Designing a nanobody against an HPt domain-containing protein

The target is an HPt domain-containing protein from Ahniella: MPCMNKPDFQAAIAALTAKFAASLPEKRQALESAFSLWIAERDQNALKDVIGVAHKLAGSGGSYGFDALGQAARDLETQVRSWPDLNPPDAAAALETERLFAVLLRQFPPA

The starting nanobody, numbered sequentially along its chain, is: EVQLVESGGGVVQPGGSLRLSCVASRITFRESLMAWYRQTPGNQRDWLATINSNGGTHYADSVKGRFTVSRDNAKNTVYLQMNSLRPEDTALYYCRDFYYLYWGQGTLVTVSS

A model of the two together, with the target as the first chain:
Amino acid sequence: MPCMNKPDFQAAIAALTAKFAASLPEKRQALESAFSLWIAERDQNALKDVIGVAHKLAGSGGSYGFDALGQAARDLETQVRSWPDLNPPDAAAALETERLFAVLLRQFPPA
Amino acid sequence: EVQLVESGGGVVQPGGSLRLSCVASRITFRESLMAWYRQTPGNQRDWLATINSNGGTHYADSVKGRFTVSRDNAKNTVYLQMNSLRPEDTALYYCRDFYYLYWGQGTLVTVSS
């Protein structure tokens, strides 16, 4: 049985990494649009969309060499999921969510 | 260091118009979600409008149809066009970025006869 050698494995990882990186501009725009709506209306569905994108970044970022992006996304998701109904319990929680969003945006590669 | 500078405030009669500007001093602000807020004495800052990096916009109900936010990324500037102004629009107006969370110093709008 032939074994996959290290160059074949690295080539496969490089291809998946390139695909993930190519998806980042779209994910950034999805985050901004959803977060804008949450700022505007405190819309729970908008916040679900934010943490949905953050979840994907957190799950994949470390695997593809975007550790800071993945960690920032996990921090934002964890903050929001700690609330009983996706509503910030107080103004400090809302401000912290804005801070974590800003940190996340800064981890995206330049456009 | 100051990264956002608002301008364009002034005194205007009810029904009048003003255009506010917010100049960001760094090119990275073209990648930032930007917002306008206003504040009256003794109150917290109220959100008015948001513009994301690709130009998508959202507005508070109190200003929808009267105010328009826009951006010129070549000039690192966000604008707030305010039409059909009312006395209750009298406030200190601030811009904000959601990339570094800066606030400007504010520009005063007074709507009175």

All structures and binding changes described here come from computer prediction, not from laboratory measurement.

The first variant makes two replacements in the nanobody's CDR2, N54->R and H58->E. N54 hydrogen-bonds to and rests against target Q29, while H58 lies against target S36 and L37. The pair is predicted to be harmful, and the starting design remains the incumbent. R54 still touches Q29 but loses the hydrogen bond, and E58 sits near target E41, a likely source of repulsion. Binder L33 also leaves target E32, and binder N52 loses its hydrogen bond to target S33.

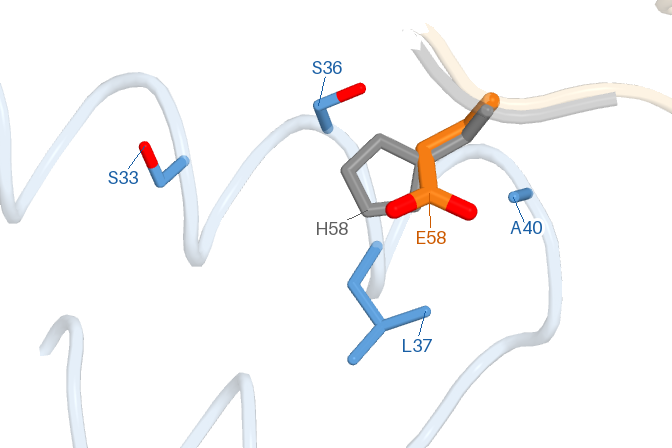
H58->E beside target S33, S36, L37 and A40, with the old side chain gray, the new one orange and the target's residues blue. Here and below, any dashes link polar atoms that lie close in one sampled model; the text goes by what most predictions agree on, which may be fewer bonds.

In CDR3, F98->H is combined with Y99->Q. F98 packs against target F35, I39 and E98. Y99 lies on target L105 and R106, with a backbone hydrogen bond to the latter. This variant is predicted to be very harmful, and the model cannot place it reliably on the target. Smaller, more polar side chains probably cover this largely hydrophobic patch poorly.

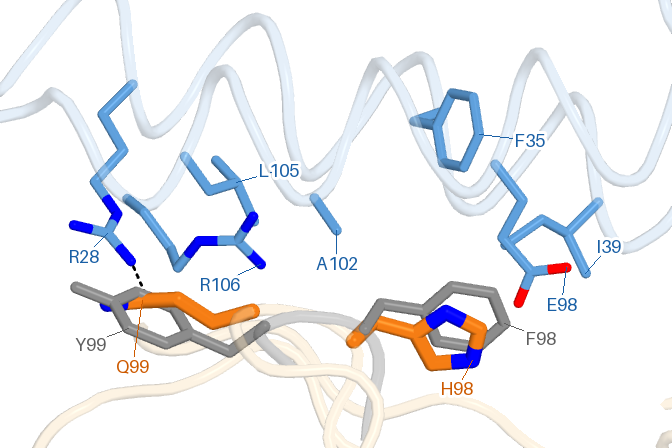
F98->H and Y99->Q with target F35, I39, L105 and R106.

The same aromatic pair, resting on target F35, I39, E98, L105 and R106, is next changed by F98->L and Y99->R. These replacements are predicted to be helpful, and the variant becomes the incumbent. L98 contacts target I39. Binder R99 keeps the backbone bond to target R106 and touches L105, while binder H58 gains contact with target S33. Leucine preserves hydrophobic character, and arginine's long stem may stand in for a ring. Yet the arginine lies near the like charge of target R28, so the contacts do not fully explain the gain.

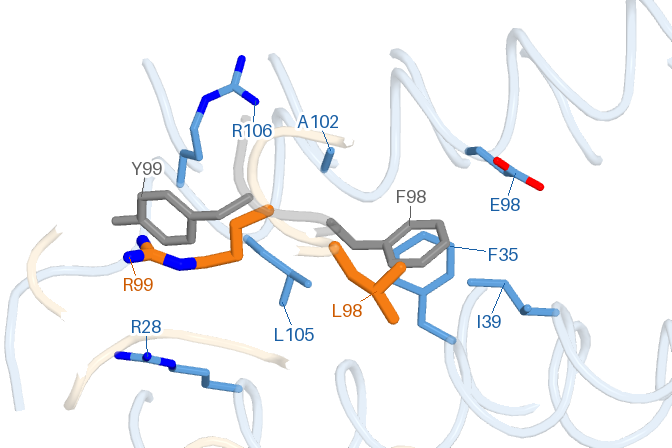
F98->L and Y99->R with target R28, F35, I39, L105 and R106.

The next variant pairs L33->Y in CDR1 with N54->E in CDR2. L33 leans on target E32, and N54 hydrogen-bonds to target Q29. The prediction is that the pair is strongly harmful, with no dependable binding arrangement. Tyrosine may be too bulky, or glutamate may bring unwelcome charge to a region that already holds target E32.

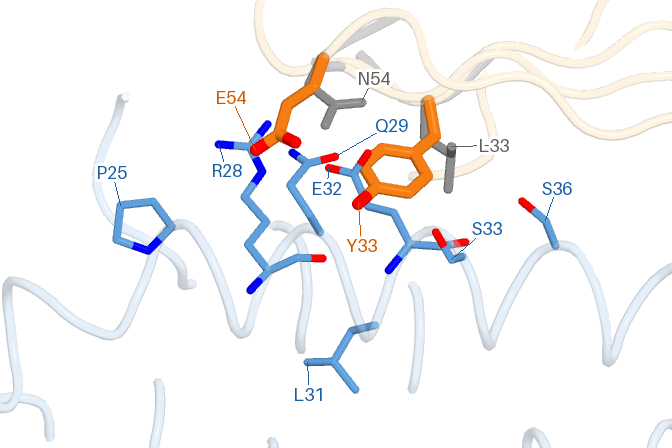
L33->Y and N54->E overlaid on the incumbent's pose, with target Q29, E32 and S33.

E31->D in CDR1 comes with Y100->D in CDR3. E31 forms a salt bridge and a backbone hydrogen bond with target R28, and also bonds to the backbone of target A111. Y100 rests on target R106. Together the replacements are predicted to be very harmful, leaving the nanobody's position uncertain. Acids near arginines look attractive, but D31 may be too short to reach both partners, and D100 gives up a broad packing surface.

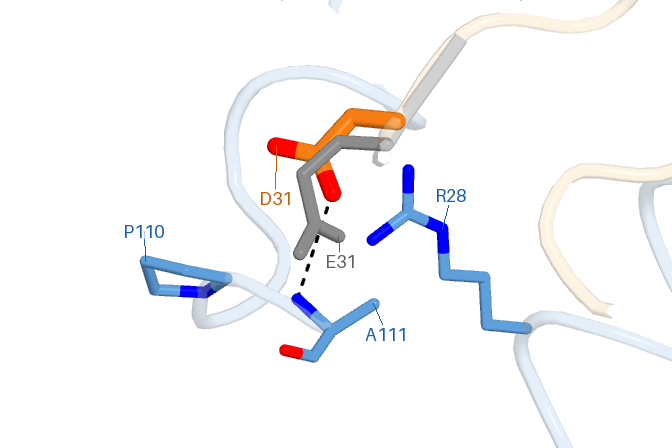
E31->D with target R28, P110 and A111.

Another variant combines T50->S in CDR2 with Y100->I. T50 sits against target S36, and Y100 against target R106. This combination is predicted to be helpful, so it joins L98 and R99 in the incumbent. S50 hydrogen-bonds to S36, perhaps because its hydroxyl turns more freely without threonine's methyl group. I100 only grazes R106, which binder R99 now packs against. The tyrosine ring thus seems dispensable, although neither replacement can be credited separately.

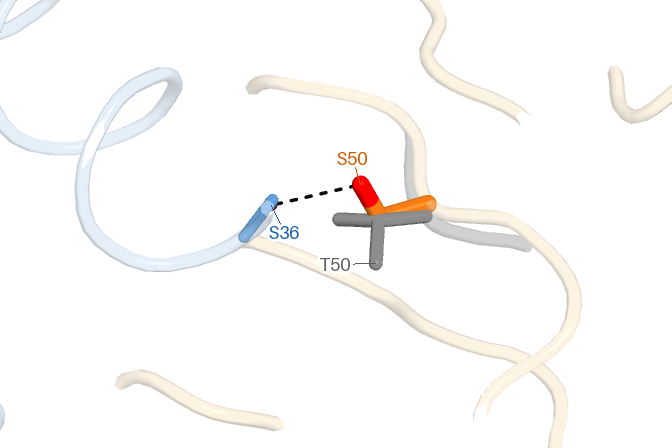
T50->S with target S36.

L33->V and H58->L follow. L33 contacts target E32, while H58 in this incumbent hydrogen-bonds to target S33 and lies against S33 and S36. The variant is predicted to be markedly harmful and yields no trustworthy complex. Valine may fall short of E32, and leucine's side chain cannot hydrogen-bond to a serine.

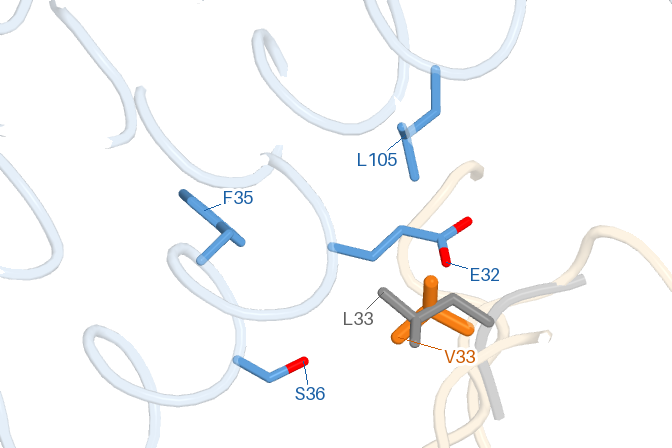
L33->V with target E32, F35, S36 and L105.

Within CDR2, S50->A is tried with H58->K. S50 hydrogen-bonds to target S36, and H58 touches that serine while bonding to target S33. The replacements are predicted to be very harmful, and the model finds no convincing placement. Alanine removes the hydroxyl, and flexible, charged lysine is probably a poor substitute for a compact ring lying across the serines.

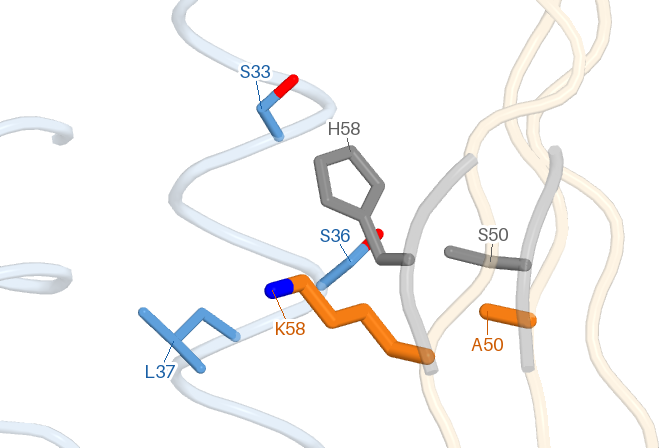
S50->A and H58->K with target S33, S36 and L37.

S50->V is then paired with I100->Q. S50 supplies its hydrogen bond to target S36, whereas I100 has only a glancing contact with target R106. This pair is predicted to be severely harmful, with the binding mode unresolved. Valine resembles the original threonine in shape but lacks a hydroxyl, which suggests that this group matters. Glutamine could also contribute by altering the CDR3 loop.

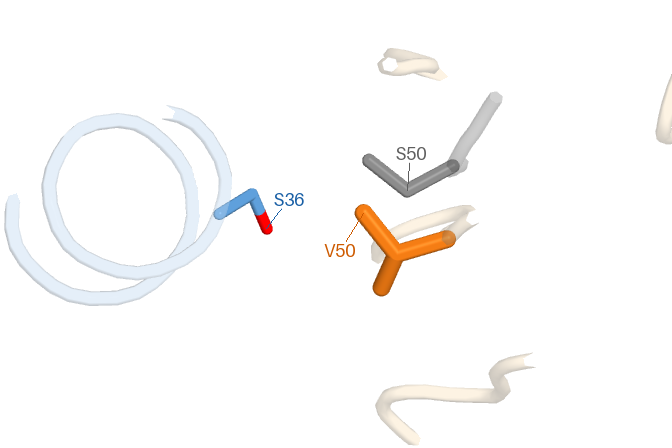
S50->V with target S36.

The next replacements are N54->V in CDR2 and L101->F in CDR3. N54 bonds to target Q29, and binder L101 nestles against target E98, R99 and A102. They are predicted to be highly harmful, and no reliable complex emerges. Valine cannot reproduce the amide's hydrogen bond, and phenylalanine may be too large for the space beside A102.

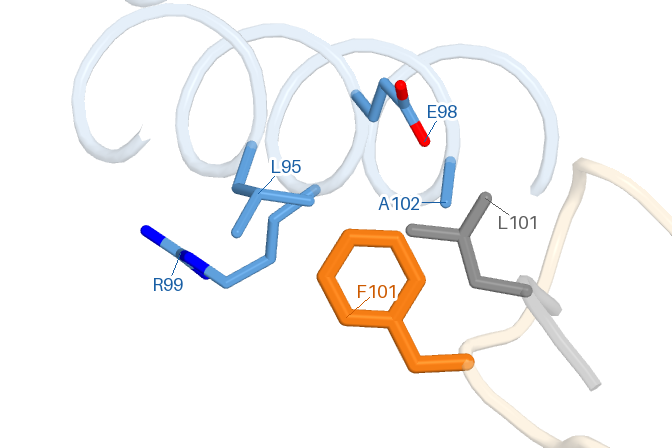
L101->F with target L95, E98, R99 and A102.

The same positions receive aspartate in N54->D and L101->D, replacing the amide that meets target Q29 and the leucine on target E98, R99 and A102. The variant is predicted to be very harmful, again without a settled position. D54 keeps asparagine's shape but loses its side-chain hydrogen-bond donor. D101 might pair with target R99, but it sacrifices hydrophobic surface and could be repelled by target E98.

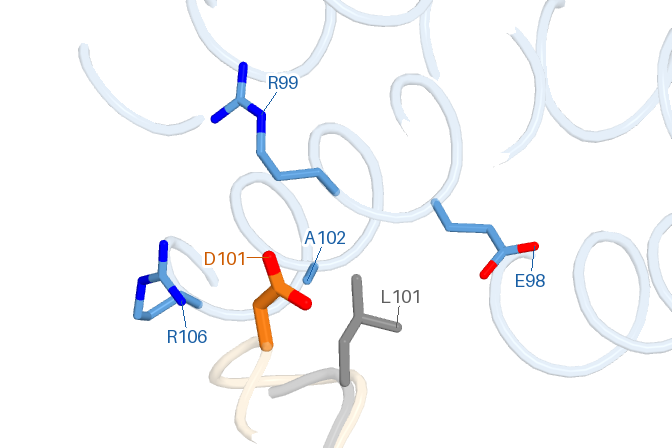
L101->D with target E98, R99, A102 and R106.

In CDR3, L98->I accompanies R99->V. L98 now touches target F35 and I39, and binder R99 packs against target R106 and bonds to it through the backbone. The change is predicted to be strongly harmful. I98 contacts target I39 and F101 but not F35, while V99 keeps the backbone bond and packs on target L105 instead of R106. Farther away, binder E31 loses its salt bridge to target R28, and binder S53 its hydrogen bond to that arginine. Side chains that branch close to the backbone may shift the loop enough to disturb the neighboring polar contacts.

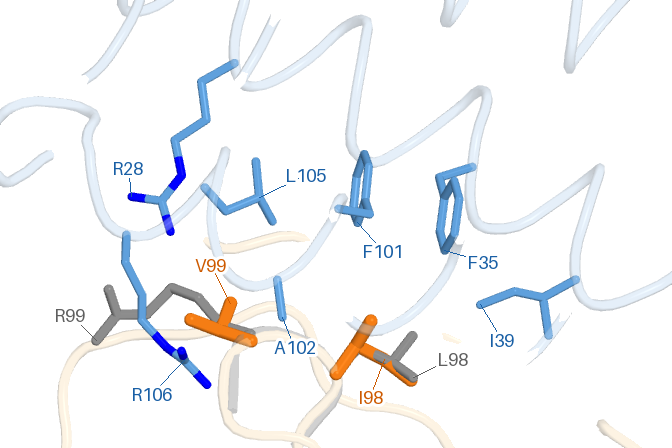
L98->I and R99->V with target R28, F35, I39, F101, L105 and R106.

L98->R and I100->Q also alter CDR3, where L98 covers target F35 and I39 and I100 just brushes target R106. These replacements are predicted to be very harmful, and the model cannot dock the variant with confidence. Placing a charge against the hydrophobic patch is a plausible cause. However, Q100 appeared in another strongly disfavored variant, so it may share the responsibility.

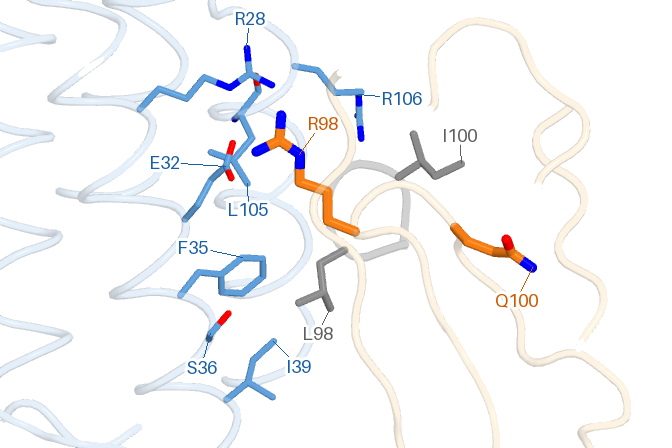
L98->R and I100->Q overlaid on the incumbent's pose, with target F35, I39 and R106.

E31->R in CDR1 is combined with S53->D in CDR2. E31 pairs with target R28, rests on P110 and bonds to the backbone of A111. S53 hydrogen-bonds to target R28, Q29 and E32. A very harmful effect is predicted, with no credible bound arrangement. Both replacements could set like charges together, binder R31 beside target R28 and binder D53 beside target E32.

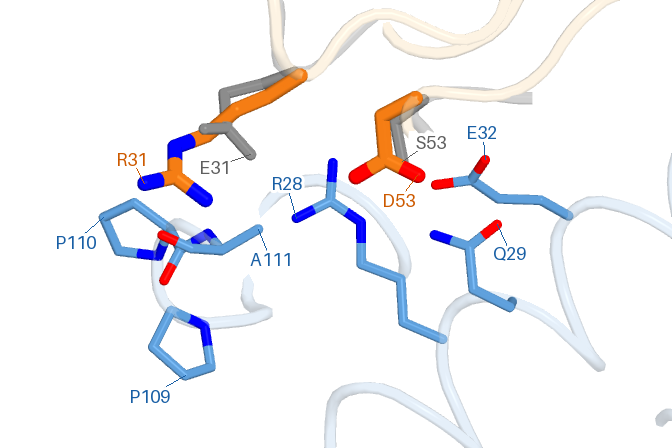
E31->R and S53->D overlaid on the incumbent's pose, with target R28, Q29, E32 and A111.

E31->Y and H58->N come next. E31 links target R28 to the target's P110 and A111, and H58 lies across target S33 and S36. The pair is predicted to be severely harmful, leaving the complex ill defined. Tyrosine cannot form the salt bridge. Asparagine can hydrogen-bond, but may lack histidine's reach and flat packing face.

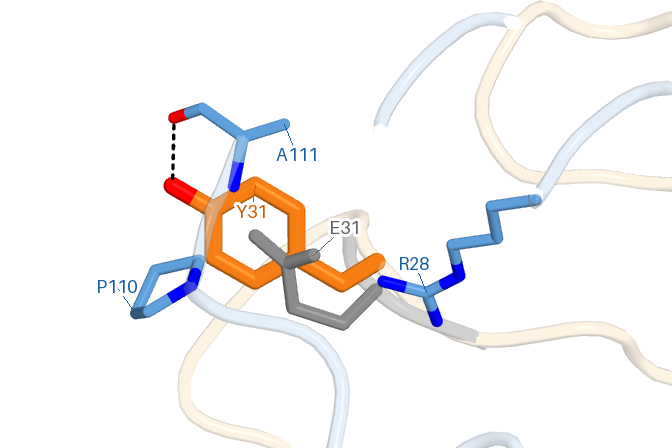
E31->Y with target R28, P110 and A111.

Another CDR2 variant carries S50->R and N52->D. S50 bonds to target S36, while N52 bonds to target Q29 and S33 and rests against E32. It is predicted to be very harmful, and its placement is unreliable. Arginine probably crowds a site that accommodates serine or threonine, and aspartate would put a negative charge against target E32.

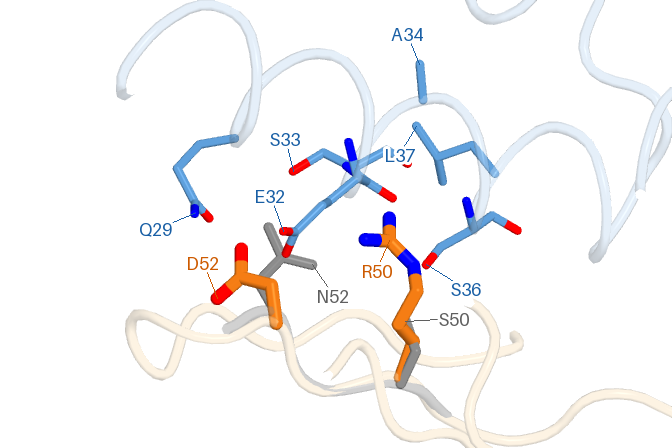
S50->R and N52->D overlaid on the incumbent's pose, with target Q29, E32, S33 and S36.

E31->L is paired with R99->Y, which restores the starting residue in CDR3. E31 engages target R28, P110 and A111, and binder R99 lies along target R106. This variant is predicted to be strongly harmful. Y99 packs against target L105 and R106 and keeps the backbone bond, much as it did at the start. L31 retains only the backbone bond to R28. The loss of glutamate's side-chain contacts is therefore the likelier cause, though the variant does not isolate it.

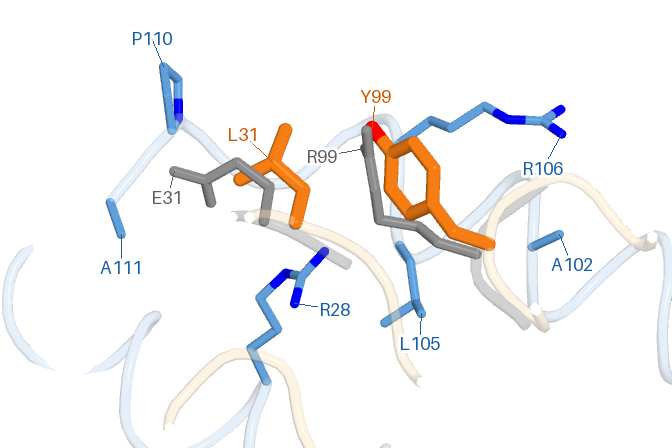
E31->L and R99->Y with target R28, L105, R106, P110 and A111.

The best design overall carries T50->S, F98->L, Y99->R and Y100->I. It is predicted to bind far better than the starting nanobody, and its interface is modelled with confidence.

Its sequence is: EVQLVESGGGVVQPGGSLRLSCVASRITFRESLMAWYRQTPGNQRDWLASINSNGGTHYADSVKGRFTVSRDNAKNTVYLQMNSLRPEDTALYYCRDLRILYWGQGTLVTVSS

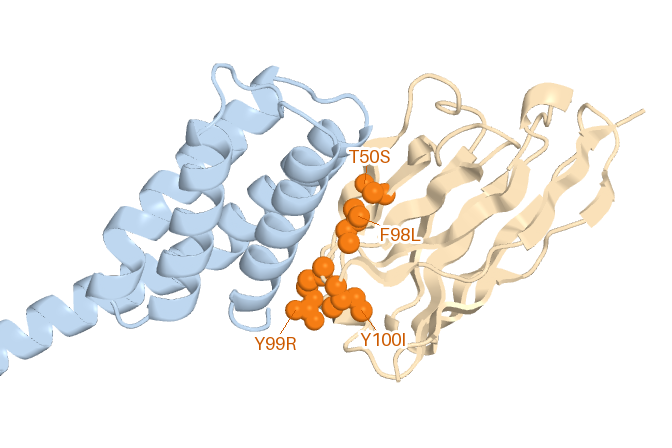
The final complex, with the target pale blue, the nanobody pale orange and the side chains that differ from the start as orange spheres.

Because the replacements came in pairs, the preferences at single positions remain inferences. Along the target's helical stretch from Q29 to S36, the predictions favor compact hydrogen-bonding side chains on the binder: serine at 50 and 53, asparagine at 52 and 54, and histidine at 58. Beside them, they favor leucine at binder position 33 against target E32, and glutamate at binder position 31 to reach both target R28 and the backbone of A111.

In CDR3, the predictions favor leucine at binder position 98 on target F35 and I39, and leucine at 101 against target E98, R99 and A102. Binder position 99 appears to want a long side chain, arginine in the best design, beside its backbone bond to target R106. Isoleucine serves at 100 despite little contact. Framework W47, on target I39 and A40, and binder R96, in a salt bridge with target E98, also contribute contacts but were never varied.

The predictions argue against adding charge in CDR2, especially acids near target E32 or E41, and against losing the hydroxyl at binder position 50 or the glutamate at 31. They also disfavor polar side chains at binder positions 98 and 101, and changes in size at 33 or 101.